Student: The target is an anti-sigma factor antagonist from an unclassified Kitasatospora: MTGRASTGGLLAVSCSEERDGVVVCTVNGALDVQTAETLQGALRPRLAATPPPEVLAVDLRGVGFCDSTGLNALLLLRSEAERAGTSLRLAGVRPRVWRVLDTTETATMFAVHARAADIRPARTRSGAG

The starting binder is this nanobody: EVQLVESGGGLVQAGESLRLSCAASGSLSGVLRMGWYRQPPGKQREGVAAILINGRLVYAESVKGRFAISKANAKNTVYLQMNSLRPEDTAVYYCKVLKPGDAYWGQGTQVTVSS

Co-folded model of the target and the binder:
């Protein structure tokens, strides 16, 4: 499923339909000053949904570059998601982008998964069975 | 972390009411939403109702108008008032707390609605 087509040539964002409380938005391109607003514009409608999803997963497998402006956009979206009652999570973070998260000491501010498919709908593993 | 204890389940006849309670304890800062899920016999767990951090209430379409969720903040307790119960409401009901990066579940309470 290709999801919604993005606009702009520098960043493409395609978000899935909500499934079991999870929306996956797949991002392709660079995260920087030229693309931050495109990222925010693609994700904010999902946070404004009625009802908003439990999890908004941002799949970064197609993102090879992220500078400080791109990182700040992700941090703002995380804060916006939390205010809406949504857990924003990252997936598919490639080594160059991971290095940015690590060197800025922001990696712990996100729940990061190897793949978007690893993100559980609505439930974590617990002793409840 | 977070501990959740559900109570209030039982056996009732169709058309009757039940009130479920979920007492939450532990590390409750940063909670994004609290609510109820249910697992009907032989089916996947499904969402029922939730209270979001901004105070909004959300309900599954199948329970709108019949169920009401509320919270007693001083007791860290969430309630589910279930009116006009139907046999299809039969399920194990679970309380859930969502935090950034984690979700916590109670052990569940059985609700059985006979015709």
């Amino acid at each position: 499923m290709t999801g919604r087509a993005s606009t702009g040539g520098l960043l493409a964002v395609s978000c899935s339909e909500e499934r079991d409380g999870v929306v996956v938005c797949t991002v392709n391109g660079a995260l920087d000053v030229q693309t931050a607003e495109t990222l925010q514009g693609a994700l904010r409608p999902r946070l404004a949904a009625t009802p908003p999803p439990e999890v908004l997963a941002v799949d970064l497998r197609g993102v090879g570059f992220c500078d400080s402006t791109g990182l700040n956009a992700l941090l703002l979206l995380r804060s916006e998601a939390e205010r809406a009652g949504t857990s924003l999570r990252l997936a598919g973070v490639r080594p160059r982008v991971w290095r940015v998260l690590d060197t800025t000491e922001t990696a712990t501010m996100f729940a990061v998964h190897a793949r978007a498919a690893d993100i559980r709908p609505a439930r974590t593993r617990s002793g409840a069975g | 972390e977070v501990q959740l204890v559900e109570s209030g389940g039982g056996l009732v006849q169709a058309g009757e009411s039940l009130r479920l309670s979920c007492a939450a304890s532990g590390s409750l800062s940063g909670v994004l939403r609290m609510g109820w899920y249910r697992q009907p016999p032989g089916k996947q767990r499904e969402g029922v109702a939730a209270i979001l951090i901004n105070g909004r209430l959300v309900y599954a379409e199948s329970v709108k108008g019949r169920f009401a969720i509320s919270k007693a903040n001083a007791k860290n307790t969430v309630y589910l008032q279930m009116n006009s119960l139907r046999p299809e409401d039969t399920a194990v009901y679970y309380c859930k707390v969502l935090k950034p990066g984690d979700a916590y579940w109670g052990q569940g309470t059985q609700v059985t609605v006979s015709s």

How does it sit?

Tutor: All structures and binding effects here come from computation rather than experiment. Numbering is sequential along each chain, not an antibody scheme. The binder's R33 hydrogen-bonds to the backbone of target P52, P53 and G85, while its Y37, K96 and L98 surround target E54. CDR2 lies against target P51, P52 and R83.

Student: Binder L52 packs on target P52, and K96 forms a salt bridge with target E54. Does L52F+K96H improve or worsen predicted binding?

Tutor: It worsens it greatly, leaving no reliable pose. Mostly uncharged histidine probably loses the salt bridge, though phenylalanine's bulk could also matter.

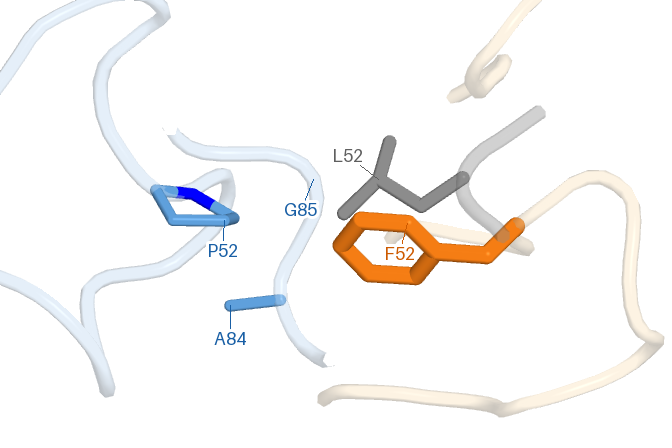
L52F near target P52, A84 and G85, with old side chains gray, new ones orange and target residues blue. Each close-up shows one of several predicted models, with close polar atoms joined by dashes; some don't hold up in repeat predictions, and the text doesn't count them.

Student: Besides L52's packing, the backbones of binder G101 and A103 bond to target S87 and T124. After L52K+G101E+A103V, is modelled binding more or less avid?

Tutor: Far less, with no convincing placement. Lysine may suit the nonpolar proline poorly, but the three changes can't be separated.

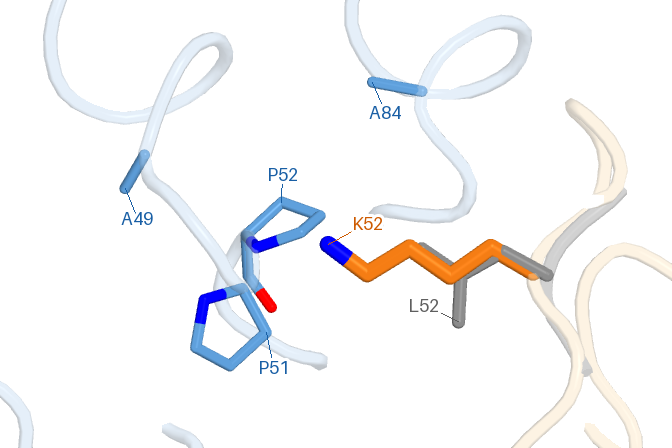
L52K overlaid on the earlier pose, near target P51, P52 and A84.

Student: Binder I53 rests on target R83, and P100 grazes target E82 and S87. Does I53T+P100R do anything to predicted binding?

Tutor: Yes, it strengthens it, and this mutant becomes the incumbent. T53 bonds to target E82's backbone. R100 forms a salt bridge with E82, packs on target R78 despite their like charges, and adds hydrogen bonds with target S87, R89 and M109. Either mutation could be responsible.

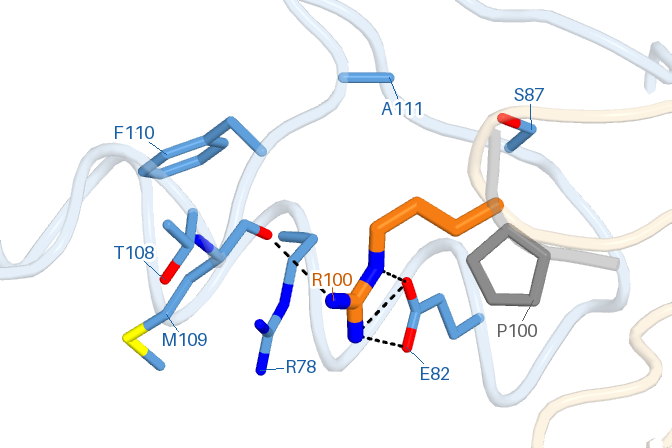
P100R among target R78, E82, S87 and M109.

Student: T53 has that backbone bond, while G101 now only brushes target S87, R89 and A111. Is T53R+G101F predicted to help or hurt?

Tutor: It helps, and both carry forward. The pose shifts: R53 and the binder's N54 meet target R83, and F101 covers target F110 and A111. Burying that nonpolar patch plausibly contributes.

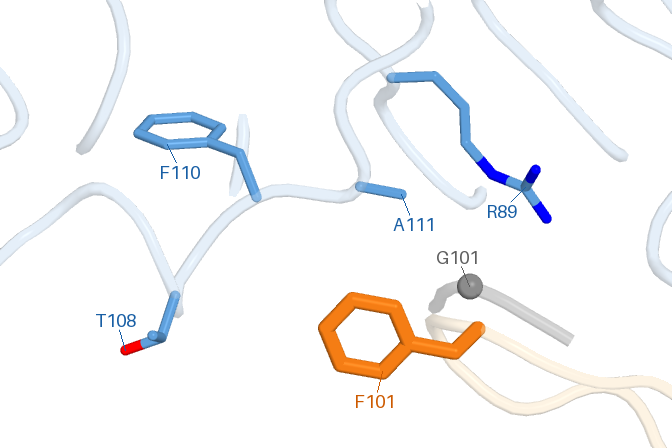
G101F beside target F110 and A111.

Student: Binder L98 lies on target E54 and A122, and R100 pairs with target E82. After L98K+R100P, is the modelled grip tighter or looser?

Tutor: Much looser, without a dependable pose. Lysine might crowd the binder's positive R33 and K96, or proline might cost useful contacts.

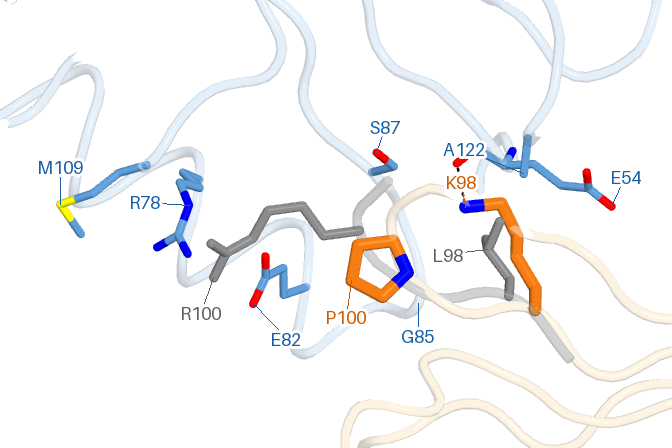
L98K and R100P near target E54, E82 and A122.

Student: Binder L32 packs on target E82, G85 and S87, and L98 on target E54 and A122. Does L32V+L98I affect predicted binding?

Tutor: Yes, it weakens it sharply, and no clear pose emerges. Both replacements stay hydrophobic but branch nearer the backbone, so shape may matter at one or both sites.

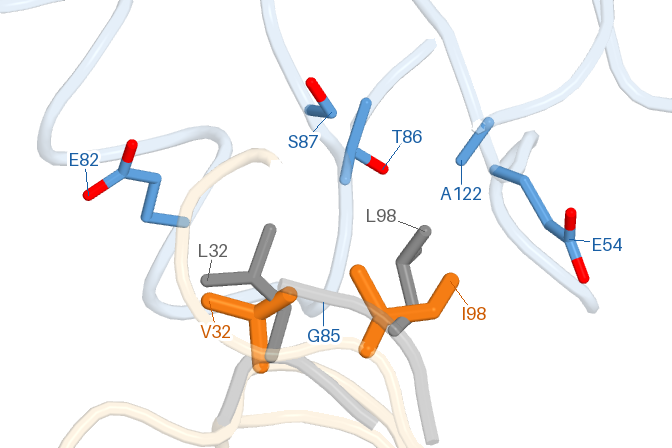
L32V and L98I overlaid on the earlier pose, near target E54, E82 and S87.

Student: R100 has its salt bridge, and A103 touches target A122 and bonds to the backbone of target R123 and R125. Does R100P+A103S improve or worsen predicted binding?

Tutor: Neither; it looks neutral, so the incumbent stays. P100 still touches target E82 and bonds through its backbone to S87, while S103 nearly loses contact. Arginine seems dispensable here, which points to L98K in the earlier pairing.

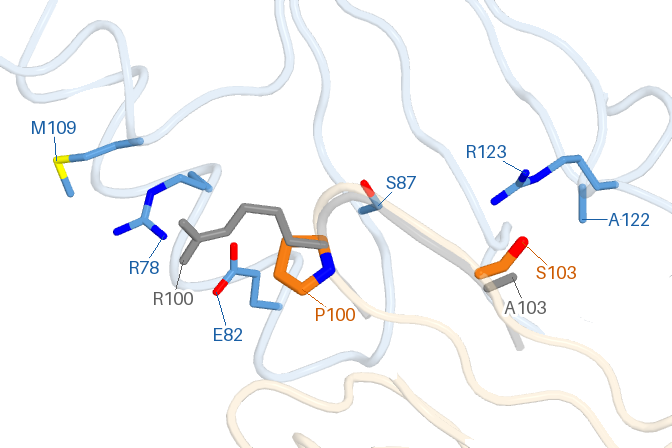
R100P and A103S near target E82, S87 and A122.

Student: Binder R33 bonds to three target backbone positions, and D102 leans on target R125. After R33K+D102S, is modelled binding more or less avid?

Tutor: Far less, with no trustworthy pose. Lysine keeps the charge but probably cannot span those carbonyls as arginine's forked tip does. D102S may contribute too.

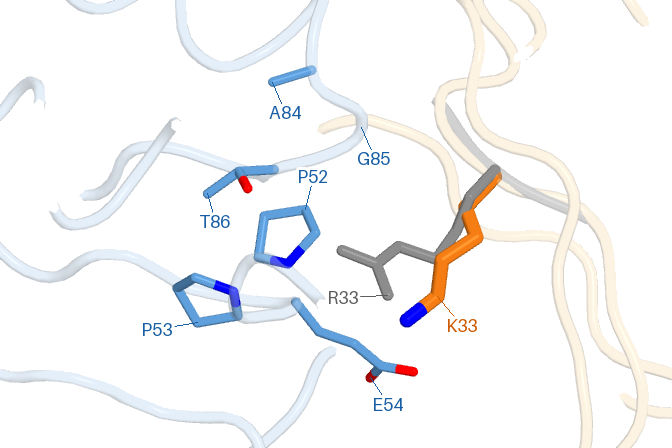
R33K overlaid on the earlier pose, near target P52, P53 and G85.

Student: Binder N54 packs on target R83 with a backbone-to-backbone bond, and R56 bonds to target T50. Does N54R+R56Y change predicted binding?

Tutor: Yes, it weakens it. R54 still touches R83 but loses the bond, and Y56 finds no lasting partner. The two missing hydrogen bonds may explain it.

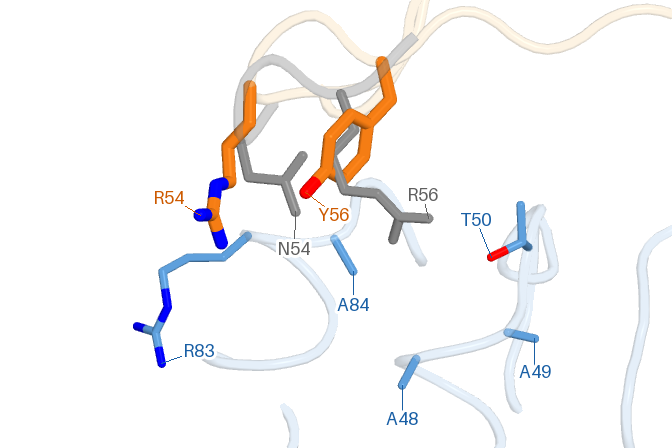
N54R and R56Y near target T50 and R83.

Student: R33 holds the target's backbone, and R100 pairs with target E82. Is R33Q+R100K predicted to help or hurt?

Tutor: It hurts badly, leaving no credible pose. Since position 100 tolerates proline, the shorter, uncharged glutamine is the likelier cause.

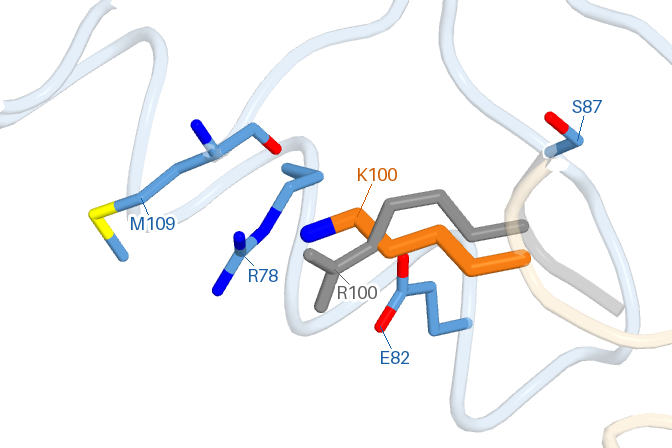
R100K overlaid on the earlier pose, near target R78 and E82.

Student: Binder V58 touches target P51, K99 skims target S87, and A103 lies along target A122, R123 and R125. After V58Y+K99R+A103S, is the modelled grip tighter or looser?

Tutor: Apparently neither, so nothing is kept. Y58 spreads over target T50, P51 and P52, but R99 stays marginal and S103 lets go. The pose shifts and CDR2 loses target R83, so gains and losses may cancel.

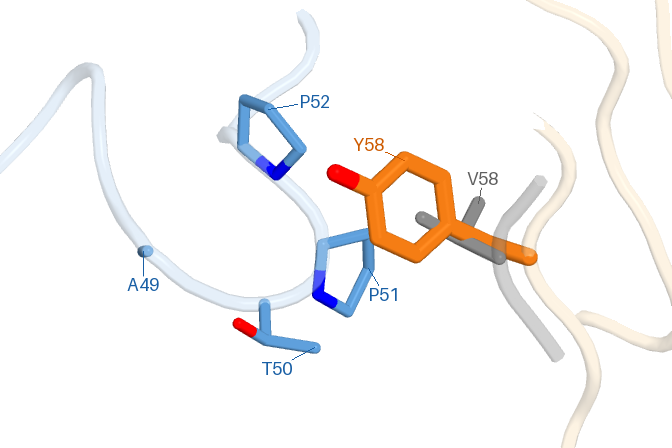
V58Y beside target T50, P51 and P52.

Student: N54 holds target R83, and V58 rests on target P51. Does N54D+V58L do anything to predicted binding?

Tutor: Yes, it weakens it. D54 keeps its contacts and L58 adds target P52, though binder R56 loses its bond to target T50. The contacts don't clearly explain the drop.

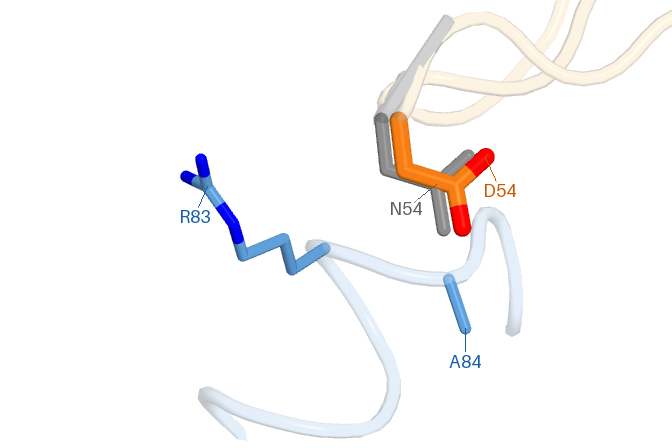
N54D beside target R83 and A84.

Student: Binder G30 has no stable contact, R100 reaches target R78, E82 and M109, and F101 covers target F110 and A111. Does G30N+R100V+F101E improve or worsen predicted binding?

Tutor: It worsens it greatly. N30 stays clear, V100 makes only backbone bonds, and E101 loses F110 while gaining a backbone bond to target R123. Putting a charge on the nonpolar patch is a plausible cause.

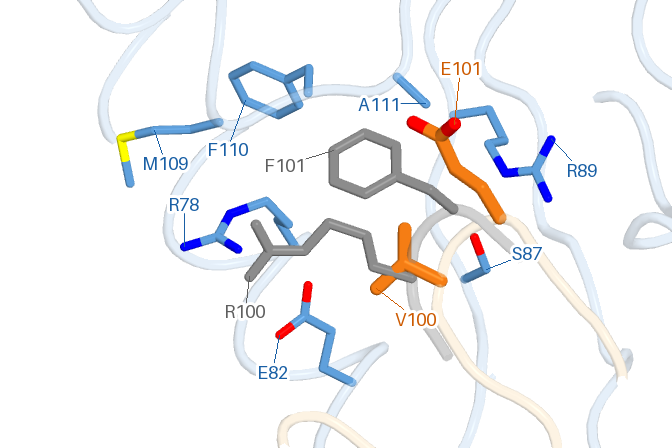
R100V and F101E near target E82, F110 and A111.

Student: Binder M34 has no steady partner, L52 touches target P52 and A84, and V58 touches target P51. After M34E+L52M+V58Y, is modelled binding more or less avid?

Tutor: More avid, it seems, making this the incumbent. Flexible M52 also reaches target G85, and Y58 covers target T50 to P52, this time with CDR2 still on R83. Fuller packing around the prolines probably helps. E34 makes no stable target contact, and its role is unclear.

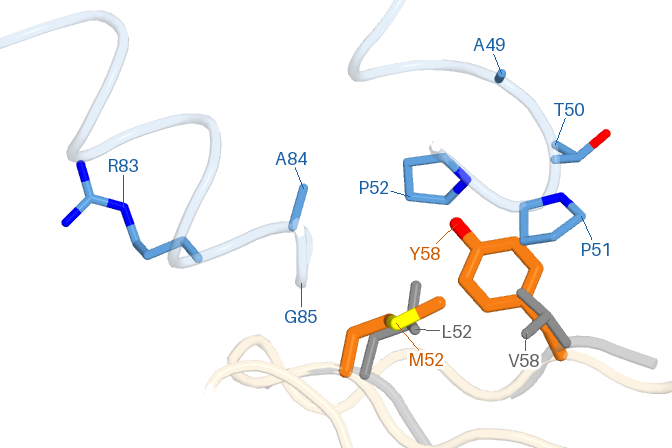
L52M and V58Y near target T50, P51, P52 and G85.

Student: L32 packs on target E82, G85 and S87, and R33 retains its backbone bonds. Does L32H+R33Y affect predicted binding?

Tutor: Yes, it weakens it severely, and no firm pose remains. Tyrosine cannot donate arginine's array of hydrogen bonds, and histidine may fit poorly too.

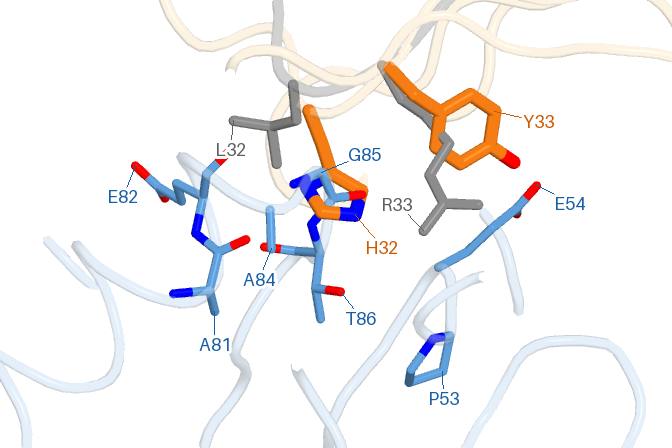
L32H and R33Y overlaid on the earlier pose, near target P53, E82 and G85.

Student: Y58 covers target T50 to P52, and F101 covers target F110 and A111. Is Y58K+F101Y predicted to help or hurt?

Tutor: It hurts greatly. K58 merely brushes T50, and Y101 trades F110 for a bond to target T108's backbone. Both lose nonpolar packing, the likely cost.

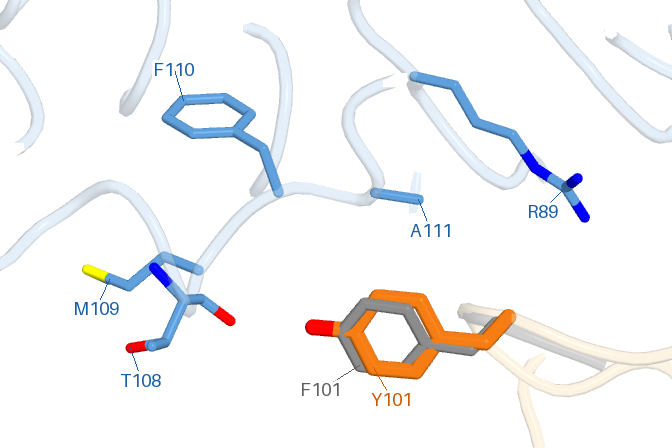
F101Y near target T108, F110 and A111.

Student: R33 binds the target's backbone, and binder Y104 lies on target R125. After R33G+Y104G, is the modelled grip tighter or looser?

Tutor: Much looser, with no reliable pose. Both side chains vanish, and the loss of R33 is again the main suspect.

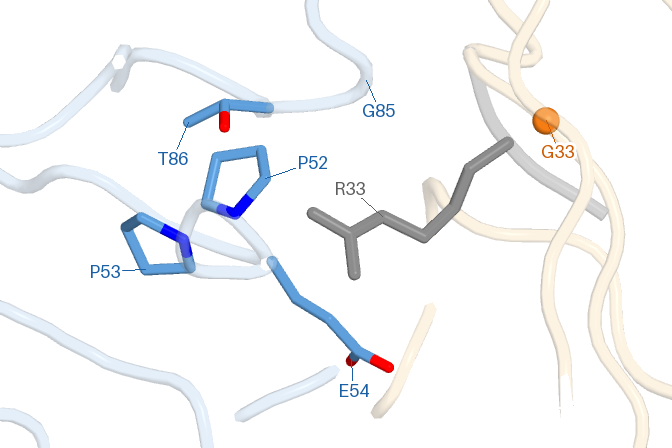
R33G overlaid on the earlier pose, near target P52, P53 and G85.

Student: Binder R53 packs on target E82 and R83, and A103 on target A122. Does R53K+A103D do anything to predicted binding?

Tutor: Yes, it strengthens it, and both are kept. K53 has the same partners, while D103 forms a salt bridge with target R120 despite nearing negative target E54. That new pair is the likelier source, though it isn't isolated.

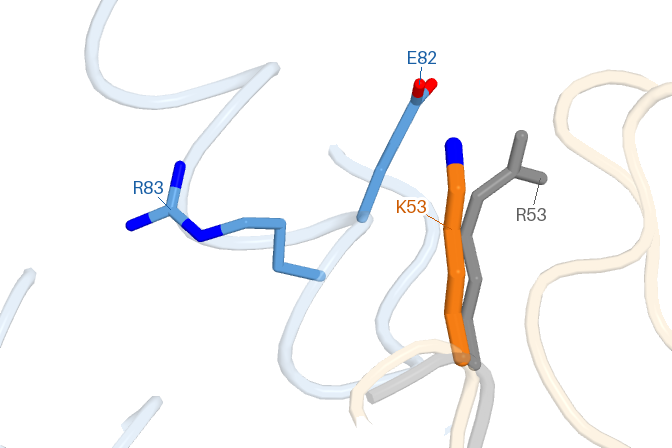
R53K beside target E82 and R83.

Student: Which design is best overall?

Tutor: That one, carrying M34E+L52M+I53K+V58Y+P100R+G101F+A103D. It has a confident modelled interface and is predicted to bind far better than the start: EVQLVESGGGLVQAGESLRLSCAASGSLSGVLREGWYRQPPGKQREGVAAIMKNGRLYYAESVKGRFAISKANAKNTVYLQMNSLRPEDTAVYYCKVLKRFDDYWGQGTQVTVSS

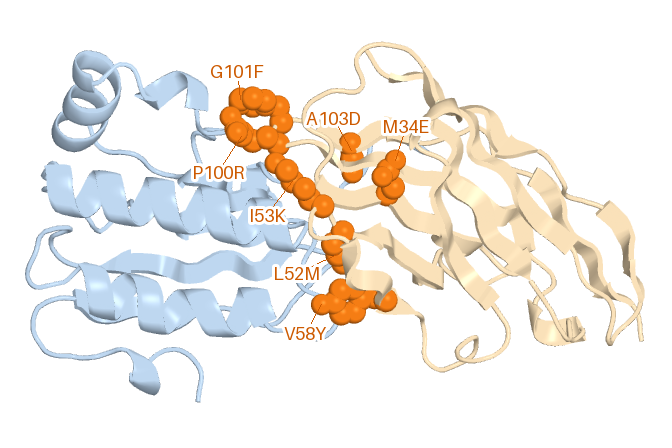
The final complex, with the target pale blue, the binder pale orange and changed side chains as orange spheres.

Student: What does this target want from a binder?

Tutor: The predictions favor arginine at binder position 33 for the target's backbone carbonyls, leucines at 32 and 98, and Y37 and K96 beside target E54. They favor nonpolar cover from M52 and Y58 around the target's prolines, and from F101 on target F110 and A111. Binder N54 suits target R83, and an aspartate at 103 can pair with target R120. Positions 53 and 100 look more forgiving, ending as lysine and arginine.

They argue against replacing R33, reshaping those leucines, removing K96's charge, or putting charges on the nonpolar patches. Because mutations always come in groups, each of these preferences is an inference.